Designing a nanobody against a nucleotidyl transferase domain protein

A lone histidine stood out among the hydrocarbon and charged side chains of a largely helical site on the target, a polymerase nucleotidyl transferase domain-containing protein from Actinomycetota. All structures and outcomes described here were computed from models of the interface, and none was measured.

Target sequence: MLDAAAPILRSIAEEHGYSRLAVFGSVARRRARDDSDIDLVVEAPAGISSFDFIRFRQLLEQVLGRQIDLVEYGGLKPGLDDDIRREAVLL

Starting nanobody: QLQLVESGGGLVQAGGSLRLSCTASGSTKNMGWFRQGPGKEREFVAVILIPLGETYYVDSVKGRFTISRDNAKNTLYLQMNSLKSEDTAVYYCAATAPGDGELFAYWGKGTRVTVSS

Folding the sequences together gives this model.
């Protein structure tokens, strides 16, 4: 399911200067239900505004047809978010 | 149920152009084009997102292909210029329907494009 959308999500990310878009959480473990939020992590370009980040998230949600939780690698806390870094699967 | 019918495929020489059309039987949200070449998996080509009409393309077609939509005719287009032999494939129209949470739940049967050297 998410694998079919991955090329589209990558194209959106590349066009807007984002890289290393990856899935983590229940979807990465392949235990998500139909109504589960999708957890994504991404590397944002330098100097990105909050509005640009929100718009990028909205574009991904449009493609996926559901809400996502989108976090930036640079915002992950050492020790507390090591499981995200370990389990993330690049799209 | 939403139905999608492609047309415009055919045989064309490398460097040539074709325009593909896809007519939808009802309302759609996002629409796109995918293709499957001989012995290959189906791949994304282009998408147009609603309501603002943002477009995105696979790198191999950027600058050569243009996706567009005519809302009055309920028709999606793919203008293909500077065609290469690598563009030879069956091209599929795909769509998301309003109220449907599934990614591209609706697919046409495809139209064949053959690019000769």
């Amino acid at each position: 399911m998410l694998d079919a959308a991955a090329p589209i999500l990558r194209s959106i990310a590349e066009e807007h200067g984002y890289s290393r878009l990856a899935v983590f959480g229940s979807v990465a473990r392949r235990r998500a239900r139909d109504d589960s939020d999708i957890d994504l992590v991404v590397e944002a370009p330098a100097g990105i505004s909050s509005f640009d980040f929100i718009r990028f998230r909205q574009l991904l949600e449009q493609v996926l047809g559901r809400q996502i939780d989108l976090v930036e690698y640079g915002g992950l806390k050492p020790g507390l978010d090591d499981d995200i870094r370990r389990e993330a699967v690049l799209l | 149920q939403l139905q999608l019918v492609e047309s415009g495929g055919g045989l064309v020489q490398a460097g040539g152009s074709l325009r593909l059309s896809c007519t939808a039987s009802g309302s759609t949200k996002n629409m796109g084009w995918f293709r499957q070449g001989p012995g290959k998996e189906r791949e994304f080509v282009a998408v147009i997102l609603i309501p603002l009409g943002e477009t995105y393309y696979v790198d191999s077609v950027k600058g050569r292909f243009t996706i567009s939509r005519d809302n009055a005719k309920n028709t999606l287009y793919l203008q293909m210029n500077s065609l290469k032999s690598e563009d030879t494939a069956v091209y599929y129209c795909a769509a998301t329907a309003p109220g449907d949470g599934e990614l591209f739940a609706y697919w046409g049967k495809g139209t064949r494009v053959t690019v000769s050297s």

Residues were numbered sequentially along each chain, without an antibody numbering scheme. Each candidate was built from the best design so far, called the parent, and compared with it.

1. The edit was binder glutamate 54 to leucine. The glutamate had formed a salt bridge with target Arg55 and rested against Leu59. Modelled with the target, this variant seemed about as strong a binder as the parent, which was retained. Leu54 kept the Leu59 contact, while binder Asn30 gained a hydrogen bond to target Gln62 and binder Leu49 packed against that glutamine. The salt bridge thus appeared dispensable, perhaps because these contacts made up for it.

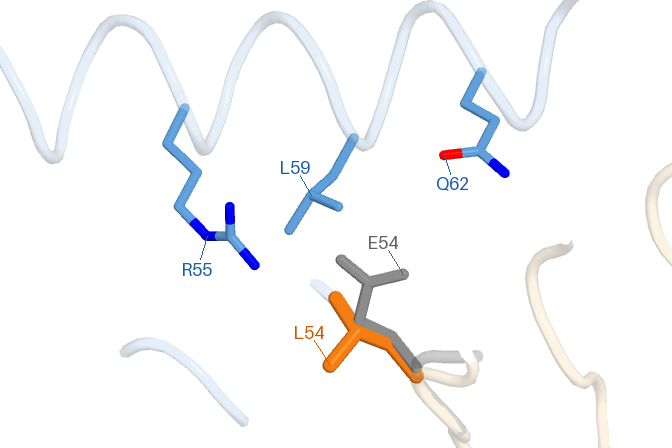
Binder glutamate 54 to leucine, with the old side chain gray, the new one orange, and target Arg55, Leu59 and Gln62 blue. Dashes in these pictures mark polar contacts in a single prediction; the discussion ignores those that don't recur across predictions.

2. This candidate combined glutamate 54 to methionine with phenylalanine 104 to glutamine. Glu54 had met target Arg55 and Leu59, and Phe104 had lain against target Ile8. With both edits present, the binder's hold was predicted to loosen greatly, and neither was kept. No reliable binding arrangement emerged. A polar amide may have been poor cover for Ile8, but the two edits could not be separated.

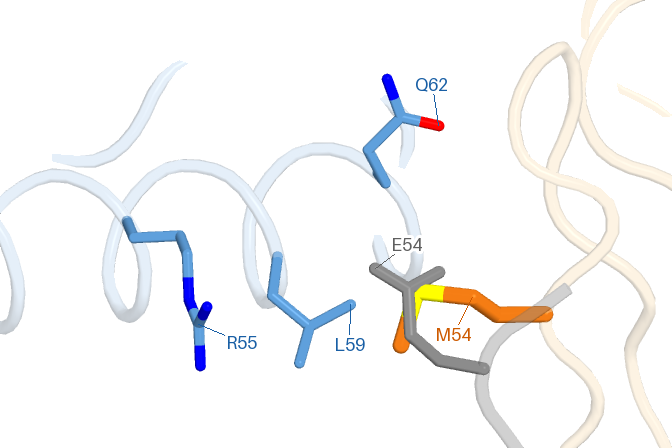
Binder glutamate 54 to methionine, beside target Arg55, Leu59 and Gln62.

3. Leucine 52 to glutamate was paired with glycine 101 to leucine. Binder Leu52 had only grazed target Arg55, as Gly101 had target Leu64 and Gly65. The pair made the nanobody bind worse in prediction, so the parent stayed. The complex was too uncertain to inspect, and such faint original contacts did not explain the loss.

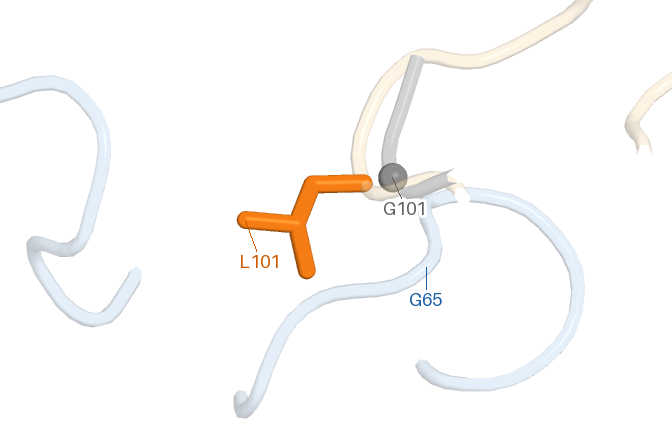
Binder glycine 101 to leucine, near target Gly65.

4. Leucine 103 to aspartate altered a binder residue that had nestled against target Ala5, Val63 and Leu64. The variant was expected to associate far less readily than the parent and was dropped. It could not be placed confidently on the target. The likely cost was stripping water from a carboxylate among hydrocarbon side chains that offered it no polar partner.

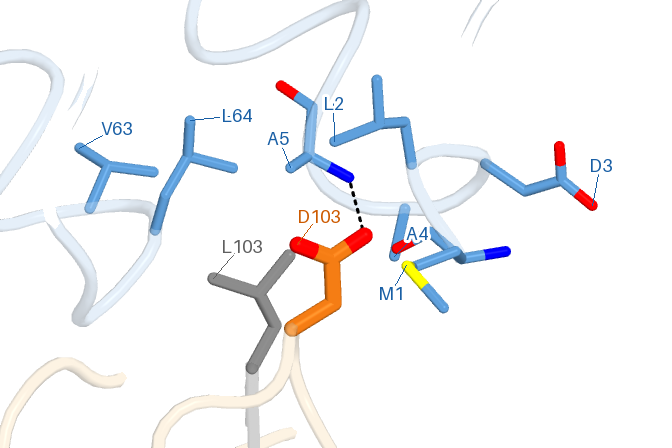
Binder leucine 103 to aspartate, with target residues including Ala5, Val63 and Leu64.

5. Glutamate 54 to arginine changed the binder side chain facing target Arg55 and Leu59. The modelled variant seemed a far weaker binder and was set aside. Its position on the target was unresolved. Since leucine had been tolerated here, losing the salt bridge was an unlikely explanation by itself. Repulsion from Arg55, or the arginine's greater length, fitted better.

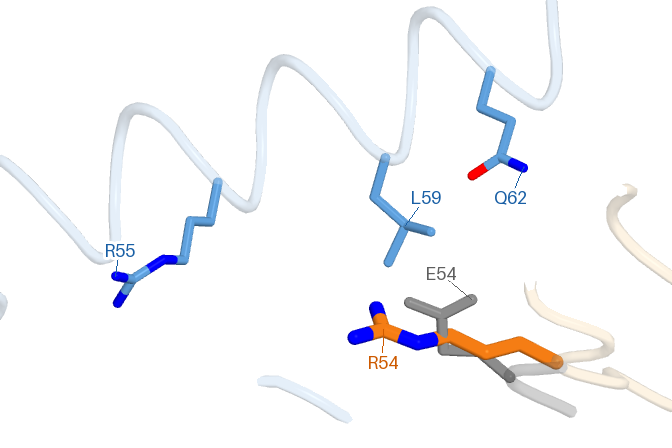
Binder glutamate 54 to arginine, beside target Arg55, Leu59 and Gln62.

6. Glycine 101 to arginine came with leucine 103 to phenylalanine. Gly101 had brushed target Leu64 and Gly65, while Leu103 had contacted target Ala5, Val63 and Leu64. With these edits the predicted hold tightened, and the candidate became the parent. Phe103 kept Ala5 and Val63, gave up Leu64, and reached target Met1, Ala4 and Ile8. Arg101 only skimmed target Asp34, Asp35, Leu64 and Gly65. Broader nonpolar coverage by the ring was a plausible cause, although neither edit was tested alone.

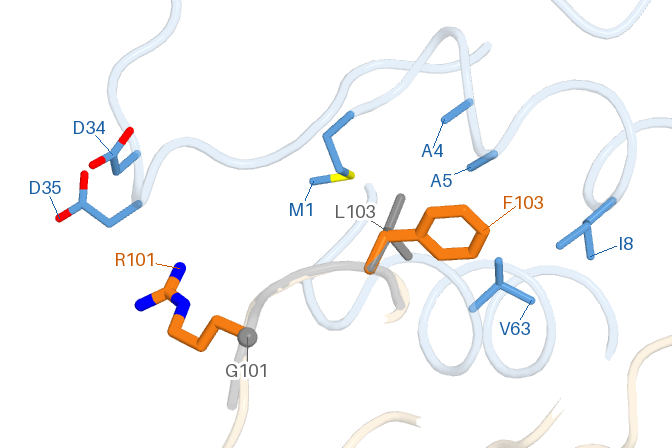
Binder leucine 103 to phenylalanine and glycine 101 to arginine, with target Met1, Ala4, Ala5, Ile8, Asp34, Asp35 and Val63.

7. The next edit was tyrosine 56 to lysine. The binder's tyrosine had lain across target Ser11, Ile12, Glu15 and His16, and had hydrogen-bonded to the histidine. The edit made computed binding much worse and was discarded. No dependable complex resulted. Although lysine might have paired with Glu15, a thin, flexible chain presumably could not replace a broad ring tipped with a hydroxyl.

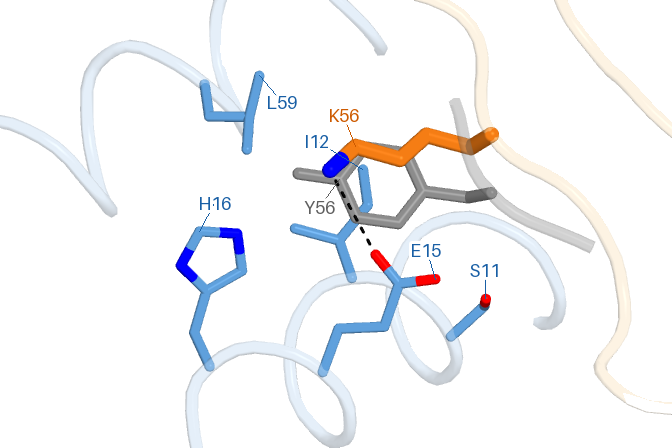
Binder tyrosine 56 to lysine, with target Ser11, Ile12, Glu15, His16 and Leu59.

8. Proline 51 to aspartate accompanied phenylalanine 104 to leucine. In this parent, Pro51 had scarcely reached target Gln62, and Phe104 had only brushed target Ile8. The variant was predicted to associate less readily, so the parent remained. Its placement was uncertain, and the slight former contacts offered no clear reason. Either edit might have reshaped a binding loop.

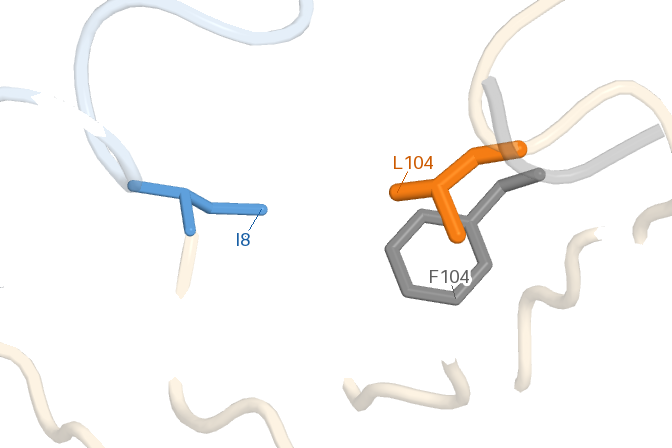
Binder phenylalanine 104 to leucine, near target Ile8.

9. Phenylalanine 103 to histidine exchanged the binder ring that had covered target Met1, Ala4, Ala5, Ile8 and Val63. In the model this appeared a much weaker binder, and Phe103 stayed. No trustworthy arrangement was found. Together with the aspartate result, this suggested that the patch needed a hydrophobic partner and that a ring shape alone was insufficient.

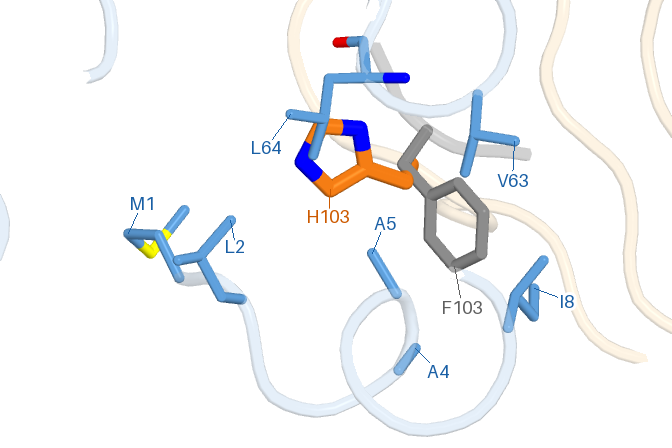
Binder phenylalanine 103 to histidine, with target residues including Met1, Ala4, Ala5, Ile8 and Val63.

10. Asparagine 30 to leucine replaced a binder side chain that had hydrogen-bonded to the backbone of target Gln62. With leucine present the hold was computed to tighten, and this became the parent. Leu30 packed against target Val63, a contact that binder Leu49 gave up, and binder Lys29 gained a backbone hydrogen bond with Gln62. Binder Phe44 also reached target Ser11, and binder Val47 reached target Ile8. The gain probably reflected both nonpolar contact and a resettling of the interface.

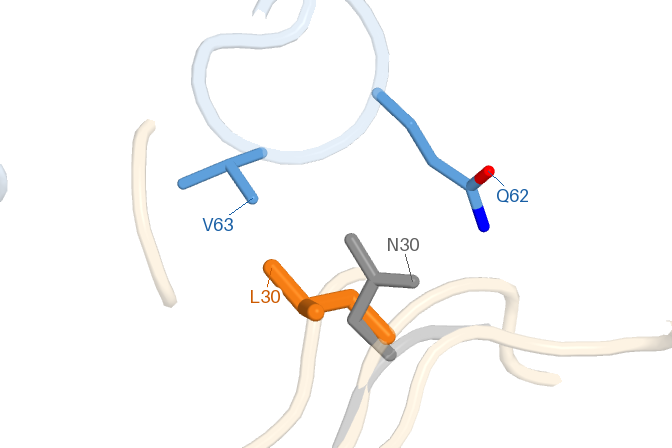
Binder asparagine 30 to leucine, beside target Gln62 and Val63.

11. Proline 51 to aspartate was combined with phenylalanine 103 to leucine. Pro51 had made no lasting target contact, while Phe103 had covered target Met1, Ala4, Ala5, Ile8 and Val63. The edits worsened predicted binding and were not kept. Leu103 drew back to target Ala5, Val63 and Leu64, and Asp51 grazed target Gln62. The recently gained contacts of binder Lys29, Phe44 and Val47 vanished, although binder Leu49, Leu52 and Arg101 picked up target Val63, Gln62 and Asp35, respectively. This fitted a preference for phenylalanine, but Asp51, also present in candidate 8, could have contributed.

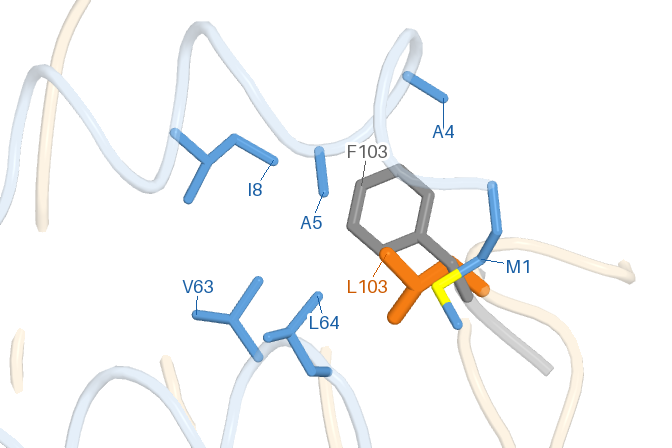
Binder phenylalanine 103 to leucine, with target Met1, Ala4, Ala5, Ile8, Val63 and Leu64.

12. Alanine 105 to proline changed a binder residue with no consistent target contact. The variant was expected to associate more readily than the parent and took its place. Pro105 made no steady contact either, but binder Arg101 gained a backbone hydrogen bond with target Arg66. Proline restricts backbone rotation, so it may have held the loop in a shape suited to that bond.

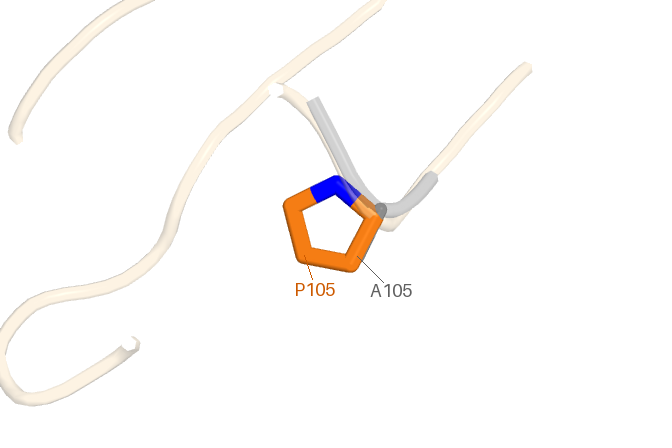
Binder alanine 105 to proline, with no target residue near enough to be drawn.

13. Valine 47 to tyrosine altered a binder residue that had sat against target Ile8. Modelled in complex, the variant seemed a far weaker binder, and valine was retained. It found no convincing position on the target. The much larger tyrosine probably crowded a closely fitted part of the interface.

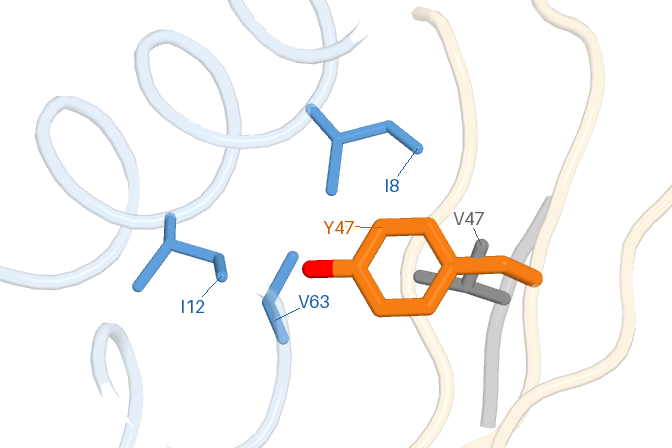
Binder valine 47 to tyrosine, beside target Ile8, Ile12 and Val63.

14. Leucine 30 to lysine changed a binder side chain resting on target Val63. With lysine present the predicted hold loosened sharply, so Leu30 stayed. Lys30 still touched Val63 and even hydrogen-bonded to its backbone. However, binder Phe44 lost target Ser11, binder Val47 lost target Ile8, and binder Leu49 shifted from target Leu59 to Val63. The new bond apparently did not repay the lost packing and the cost of a charge beside a nonpolar surface.

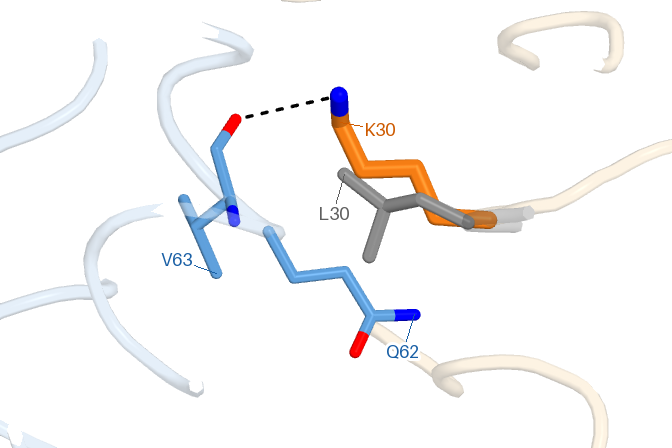
Binder leucine 30 to lysine, beside target Gln62 and Val63.

15. Leucine 49 to tyrosine was paired with tyrosine 56 to proline. Leu49 had contacted target Leu59 and Gln62, and Tyr56 had spanned target Ser11, Ile12, Glu15 and His16. The edits made computed binding far worse and were discarded. No reliable contacts could be read. Proline removed the aromatic ring and may have distorted the backbone, though added bulk at position 49 could also have mattered.

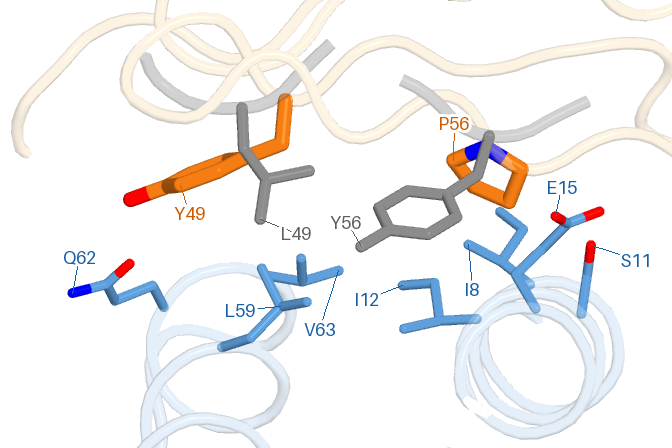
Binder tyrosine 56 to proline and leucine 49 to tyrosine, with target residues including Ser11, Ile12, Glu15, Leu59 and Gln62.

16. Leucine 52 to isoleucine came with tyrosine 56 to asparagine. Leu52 had skimmed target Arg55, while Tyr56 had lain along target Ser11, Ile12, Glu15 and His16, its hydrogen-bond partner. The variant was predicted to associate far less readily, and the parent stood. Its binding geometry remained unclear. Loss of the tyrosine was the likelier cause, given candidate 7, but was not isolated here.

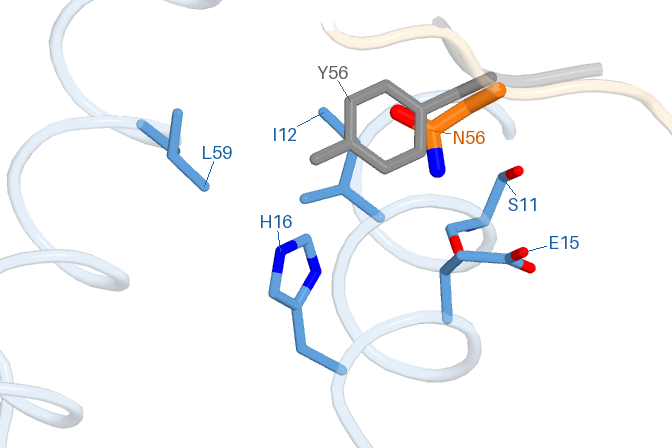
Binder tyrosine 56 to asparagine, with target Ser11, Ile12, Glu15, His16 and Leu59.

The best design was candidate 12, which carried asparagine 30 to leucine, glycine 101 to arginine, leucine 103 to phenylalanine and alanine 105 to proline. Its interface was modelled with confidence, and it was predicted to bind far better than the starting nanobody.

Final nanobody: QLQLVESGGGLVQAGGSLRLSCTASGSTKLMGWFRQGPGKEREFVAVILIPLGETYYVDSVKGRFTISRDNAKNTLYLQMNSLKSEDTAVYYCAATAPGDREFFPYWGKGTRVTVSS

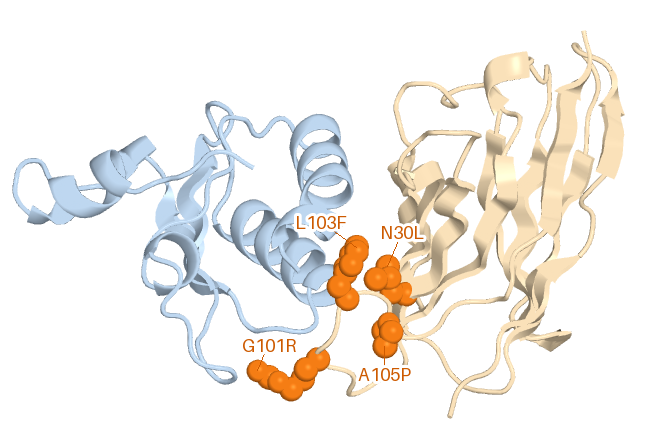
The whole final complex, with the target pale blue, the binder pale orange and side chains that differ from the start as orange spheres.

Overall, the predictions favored hydrophobic cover for the target helices around Ile8 and Val63. On the binder, that meant a large nonpolar ring at 103, leucine at 30 and a compact side chain at 47, with Phe44 and Leu49 packing alongside. They also favored keeping Tyr56 against target His16, and proline at 105, probably for loop shape. Backbone hydrogen bonds with target Ser11, Gln62 and Arg66 accompanied this packing, as did an untested salt bridge from binder Lys62 to target Glu15. Binder position 54 accepted glutamate or leucine, while the value of the Arg101 side chain, close to the like charge of target Arg66, remained unsettled. The predictions disfavored polar or charged residues at binder position 103, lysine at 30, arginine at 54, a bulky ring at 47 and every tested replacement of Tyr56.